User: The target is a DUF1244 domain-containing protein from Erythrobacteraceae: MSDTQDPLDMLPDDVAADAFRRLVRHLQHRHDAQNIDLMGLSGFCRNCLADWIRDAGYDGSKDQARELIHGMPMDEWKATRQTEATPEQLDRMKASVAKNA

The starting binder is a nanobody, numbered sequentially along its chain: QVQLVESGGGLVQAGGSLRLSCAASGSISIFVLMGWYRQAPGKQREVVATSNKRGRTRYADSVKGRFTISRDNDKNTVDLQMNNLKPEDTADYYCRANRRLNLFESAEYWGQGTQVTVSS

Predicted starting complex, target first:
Amino acid sequence: MSDTQDPLDMLPDDVAADAFRRLVRHLQHRHDAQNIDLMGLSGFCRNCLADWIRDAGYDGSKDQARELIHGMPMDEWKATRQTEATPEQLDRMKASVAKNA
Amino acid sequence: QVQLVESGGGLVQAGGSLRLSCAASGSISIFVLMGWYRQAPGKQREVVATSNKRGRTRYADSVKGRFTISRDNDKNTVDLQMNNLKPEDTADYYCRANRRLNLFESAEYWGQGTQVTVSS
Repeated sequence: MSDTQDPLDMLPDDVAADAFRRLVRHLQHRHDAQNIDLMGLSGFCRNCLADWIRDAGYDGSKDQARELIHGMPMDEWKATRQTEATPEQLDRMKASVAKNA
Repeated sequence: QVQLVESGGGLVQAGGSLRLSCAASGSISIFVLMGWYRQAPGKQREVVATSNKRGRTRYADSVKGRFTISRDNDKNTVDLQMNNLKPEDTADYYCRANRRLNLFESAEYWGQGTQVTVSS
């Protein structure tokens, strides 16, 4: 029936889960990598990952998902890790997000 | 406009079975998450079972081994087979479906509910 199966669907779930957890832990470690810059570079960021685990079935709130992905409460992240976005960063983000369509 | 319509509720003796069905109208889009929730009188609504877009299922501990969620993406339906029912399963059961609209936004849809009463 499905003549064009996505190769990613053939990846075993446990392998995908371990790799995803490694990705998240890496992003938690790289707290210098700002969400605004991730958005500008790739069109997604930690907040997107939080939304995606909820899409996949995580039953926590939006805030709980964001805390899980960031490794700390969002109030703490904003106070200790997040920098104020520059106009240039915002422009790059807008251009990048437009490519997601 | 997406509407969720539940059916299959009713009165059943303890130890019995029921099958709930939920059909989504107005859209053929594949939802990222569909599921069943329940609310007993005087209690908060709780998750019963969910099935994501890839067919992975999750169950509340209280229903594991007794309830089975199944999803038909072609018909946009999600069913809940409830076996070995107990009086504590008595509740209004609600169908839920989530849809990803874009990077930042999702839409959440709820049915009107169907009553399940389990008599001892």

Model: All structures and outcomes here are computed predictions, untested by experiment.

User: The binder's R100, in CDR3, forms a salt bridge with target D55. Does R100Y strengthen binding?

Model: No, predicted binding gets much weaker, so the starting design remains the current lead. The mutant has no reliable pose, possibly because tyrosine cannot replace arginine's charge pairing.

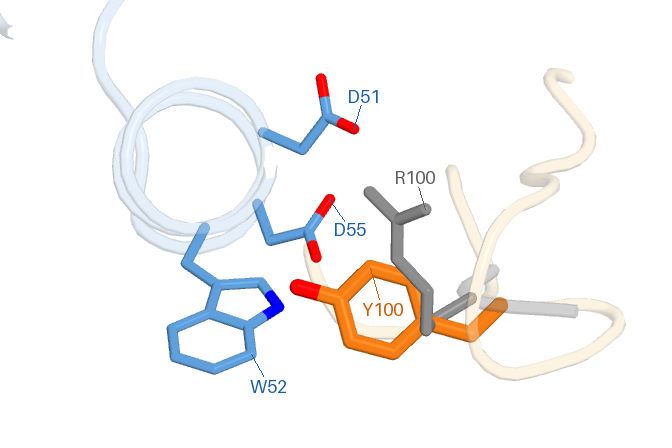
R100Y overlaid on the earlier design's pose near target D51, W52 and D55, with the old side chain gray, the new one orange and target residues blue. These views use one predicted model apiece and draw its polar contacts as dashes; the text counts only contacts that most of the models share.

User: The binder's L103, in CDR3, rests against target M39 and C48. How would you characterise the impact of L103I on the bound state?

Model: The modelled bound state is stabilised, and this mutant becomes the current lead. Isoleucine contacts target C48 and W52. It is just as hydrophobic as leucine but branches nearer the backbone, a shape that may suit these helical residues better.

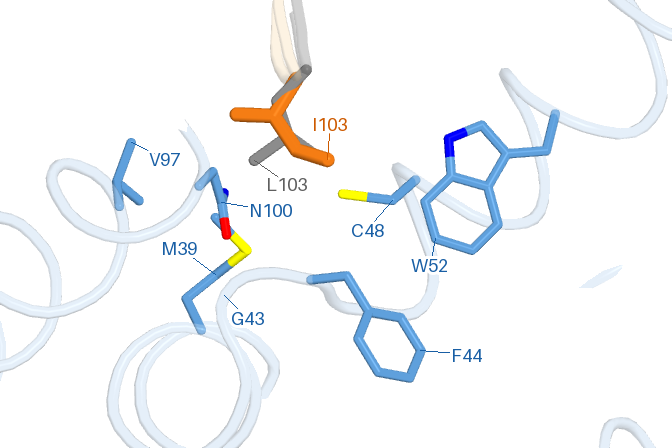
L103I near target M39, C48 and W52.

User: The binder's L33, in CDR1, lies against target G57, and its R56, in CDR2, pairs with target D13. Is binding diminished with L33I and R56Y?

Model: Yes, it is predicted to be greatly diminished. No dependable pose emerges. Altered packing or the missing salt bridge could be responsible.

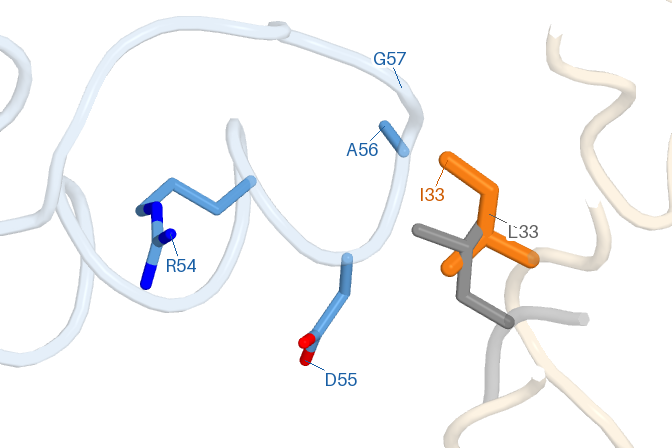
L33I near target A56 and G57.

User: The binder's R58, in CDR2, touches target G57, while its R96, in CDR3, sits near the like-charged target R54. Does the R58H and R96L mutant lose affinity?

Model: Yes, much of the predicted affinity is lost, and the binder's placement is uncertain. Any relief of charge repulsion is apparently outweighed, though neither edit can be singled out.

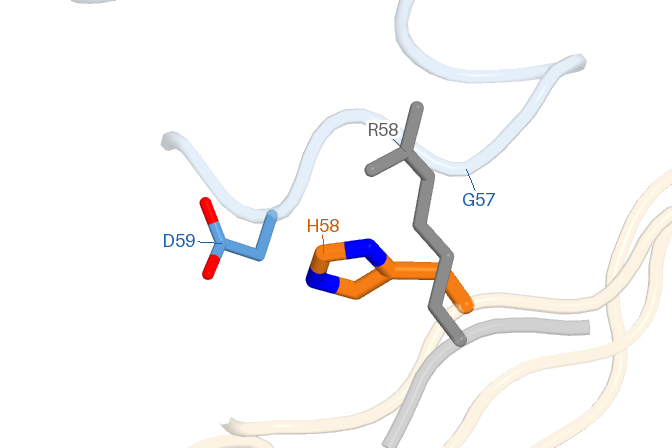
R58H near target G57 and D59.

User: The binder's own R54, in CDR2, pairs with target D9, and its R100 with target D55. Is R54K with R100S an upgrade?

Model: No, a large predicted downgrade, with no convincing pose. Lysine keeps the charge at 54, whereas serine removes it at 100. The earlier R100Y result makes the latter edit the likelier cause.

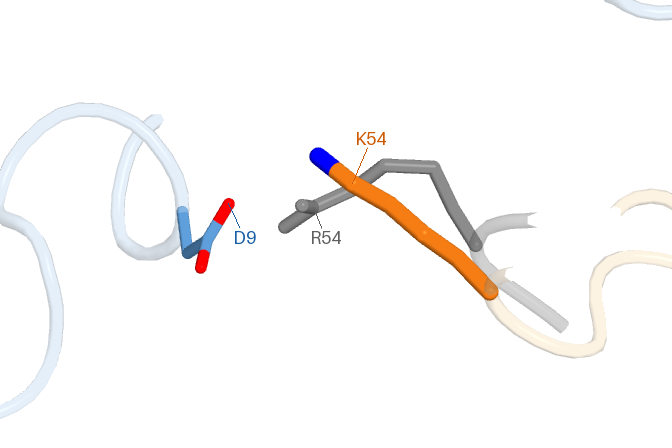
R54K overlaid on the earlier design's pose near target D9.

User: The binder's N52, in CDR2, sits against target A56 and hydrogen-bonds to its backbone. Does N52S strengthen binding?

Model: No, predicted binding gets far weaker. Serine only grazes A56 and is probably too short to make the hydrogen bond.

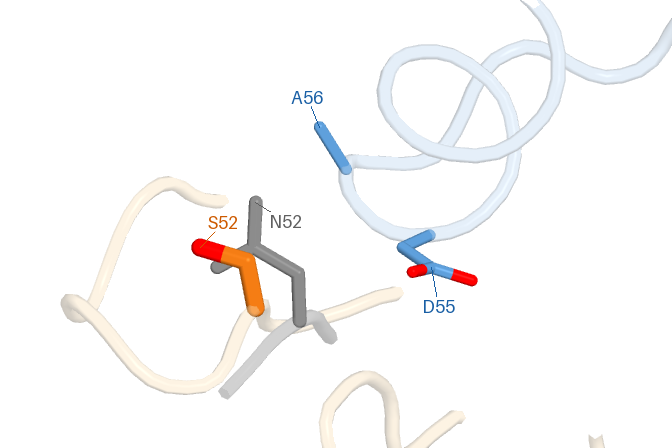
N52S near target D55 and A56.

User: The binder's L33 contacts target G57, and its F104, in CDR3, contacts target M39 and V97. What do L33Q and F104M do to the bound state?

Model: They are predicted to destabilise it. Glutamine merely brushes target R54 through G57, while methionine keeps the M39 and V97 contacts. Looser packing at 33 or the missing aromatic ring could each contribute.

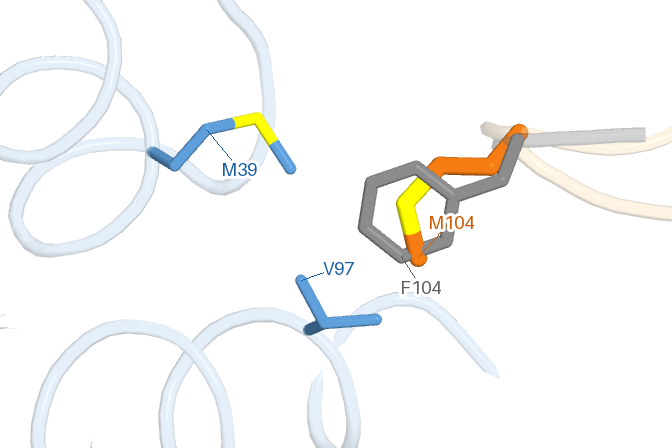
F104M near target M39 and V97.

User: The binder's L33 and R58 both touch target G57. Is binding diminished with L33Y and R58H?

Model: Yes, sharply, in the prediction, and the pose is unresolved. Both edits put rings beside this target loop, which may fit poorly, but their effects cannot be separated.

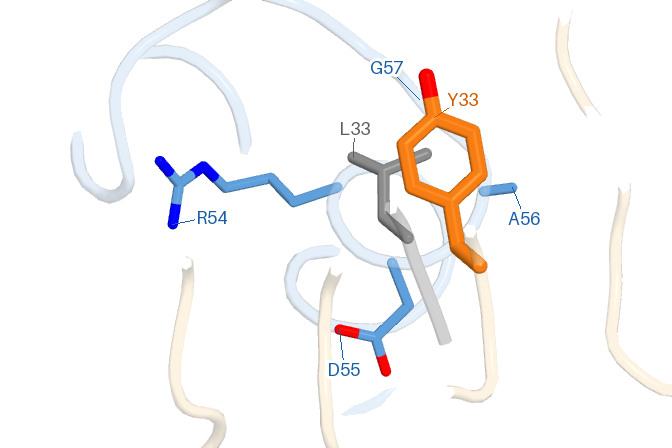
L33Y near target A56 and G57.

User: Back at the binder's N52, which hydrogen-bonds to the backbone of target A56, does the N52V mutant lose affinity?

Model: Yes, predicted affinity falls steeply. Valine still rests on A56, but its side chain cannot hydrogen-bond, and a new salt bridge from binder E108 to target R54 does not compensate. Together with N52S, this suggests the site needs both reach and a polar group.

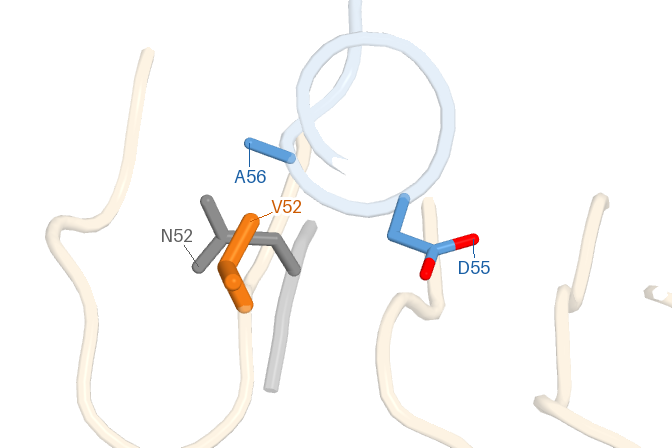
N52V near target D55 and A56.

User: The binder's F104 lies against target M39 and V97. Is F104I an upgrade?

Model: No, a major predicted downgrade, without a trustworthy pose. Hydrophobicity alone seems insufficient. The site may need a longer side chain, since methionine retained these contacts.

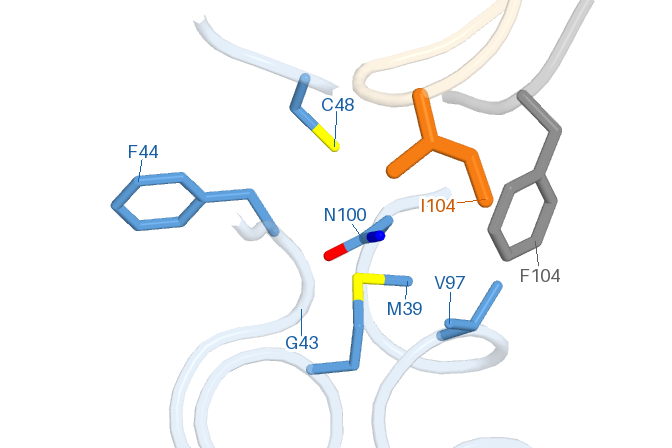
F104I near target M39, F44 and V97.

User: The binder's R54 forms a salt bridge with target D9. Does R54S strengthen binding?

Model: Yes, it strengthens predicted binding, and this mutant becomes the current lead. Serine makes no lasting contact with the target. The salt bridge appears dispensable, although the contacts do not explain the gain.

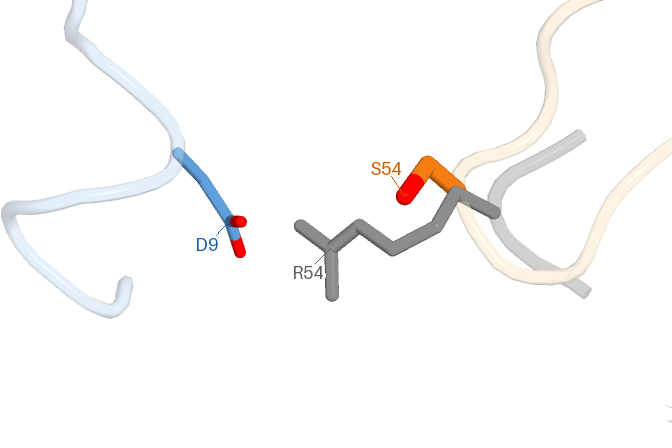
R54S near target D9.

User: The binder's R100 pairs with target D55. How does R100K affect the bound state?

Model: The modelled bound state is strongly destabilised, with no reliable pose. Lysine keeps the charge, so the tyrosine, serine and lysine results together suggest a need for arginine's reach and its broad, hydrogen-bonding guanidinium group.

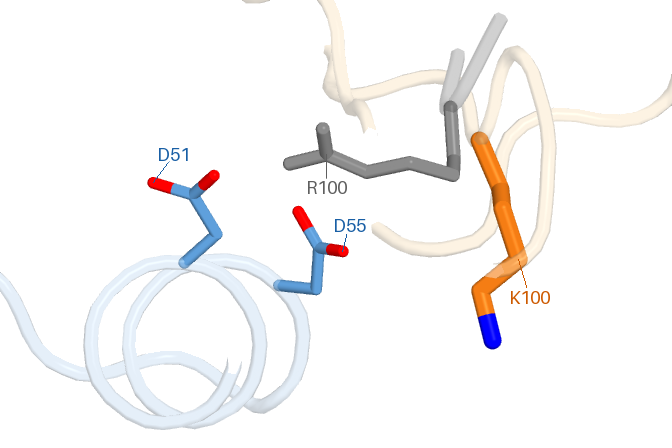
R100K near target D51 and D55.

User: The binder's L33 rests on target G57. Is binding diminished in the L33P mutant?

Model: Yes, predicted binding is severely diminished, and no clear pose is found. Proline removes leucine's reach and may also distort the binder's backbone.

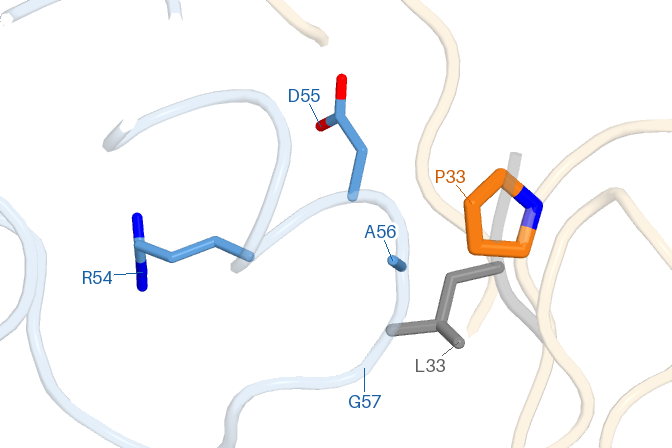
L33P overlaid on the earlier design's pose near target A56 and G57.

User: The binder's N98 and S106, both in CDR3, make no persistent target contact. Does the N98R and S106A mutant lose affinity?

Model: No, it gains predicted affinity and becomes the current lead. R98 lies against target R54 and D55 and forms a salt bridge with D55, while A106 has no stable contact. That bridge may outweigh repulsion from target R54, but neither edit appears alone, so the credit stays with the pair.

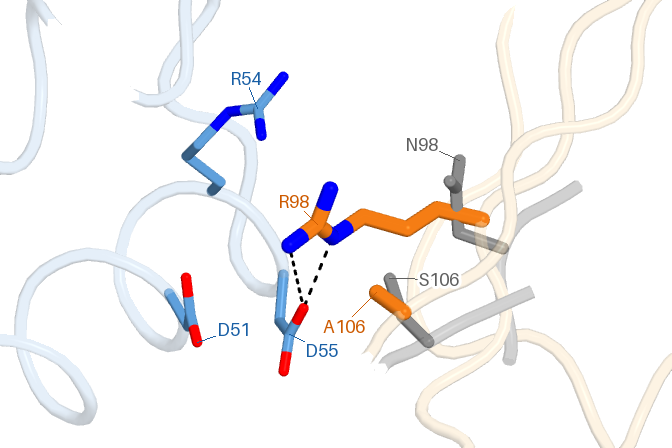
N98R and S106A, with target D51, R54 and D55.

User: The binder's L33 touches target G57, and its I103 touches target C48 and W52. Is L33Y with I103V an upgrade?

Model: No, a large predicted downgrade. Tyrosine still meets G57. Valine contacts target M39, C48 and V97 but not W52, and binder V47 loses its contact with target D59. Either the bulkier tyrosine or the shorter valine might shift the fit.

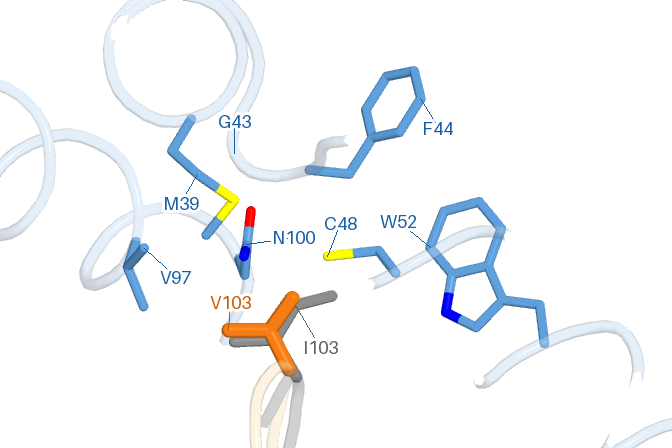
I103V near target M39, C48, W52 and V97.

User: Does L33E, replacing the binder leucine that lies against target G57, strengthen binding?

Model: No, predicted binding gets weaker. Glutamate still touches G57, but binder R98 no longer packs against target D55. A negative charge may be unwelcome near this acidic stretch of the target.

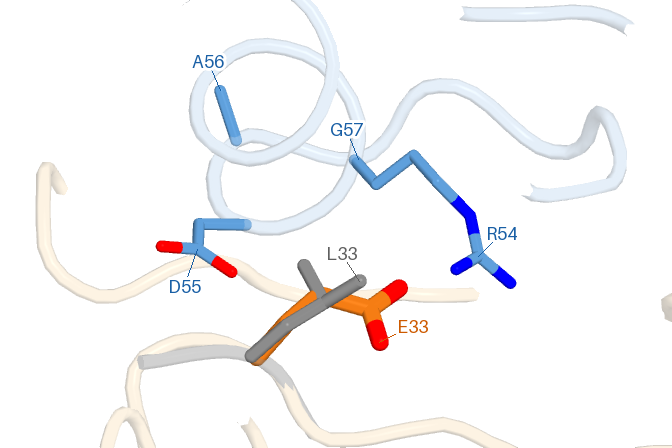
L33E near target R54, D55, A56 and G57.

User: Which design is best overall?

Model: The one carrying R54S, N98R, L103I and S106A. It is predicted to bind far better than the start, with a confidently modelled interface.

Its sequence is: QVQLVESGGGLVQAGGSLRLSCAASGSISIFVLMGWYRQAPGKQREVVATSNKSGRTRYADSVKGRFTISRDNDKNTVDLQMNNLKPEDTADYYCRARRRLNIFEAAEYWGQGTQVTVSS

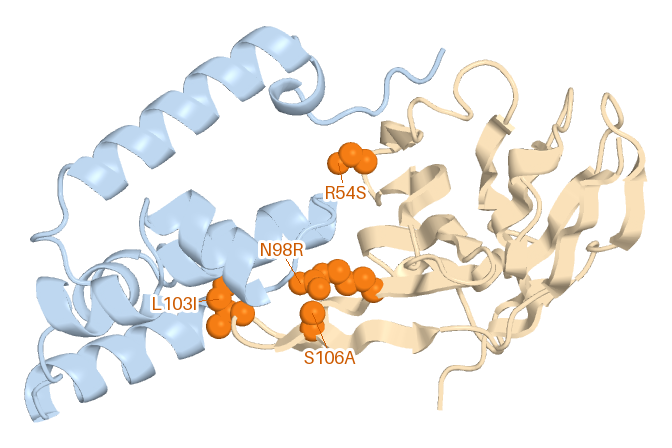
The whole final complex, with the target pale blue, the binder pale orange and side chains that differ from the start as orange spheres.

User: What does this target want from a binder?

Model: The predictions favor arginines facing its acidic helical surface: binder R100 pairs with target D51 and D55, and binder R98 with D55. They also favor well-fitted hydrophobic side chains, with binder I103 against target C48 and W52, and binder F104 against target M39 and V97.

Around target A56 and G57, they favor asparagine at binder position 52 for its backbone hydrogen bond, and leucine at 33, where every mutant fares worse. In the final model, binder R56 also pairs with target D13, binder R58 hydrogen-bonds to the backbone of target G57, and framework Y37 and V47 meet target D59, though none of these is tested alone. A small serine serves at binder position 54.

The predictions argue against replacing binder R100, even with lysine, giving up the hydrogen bond at 52, putting isoleucine at 104, or placing proline or glutamate at 33.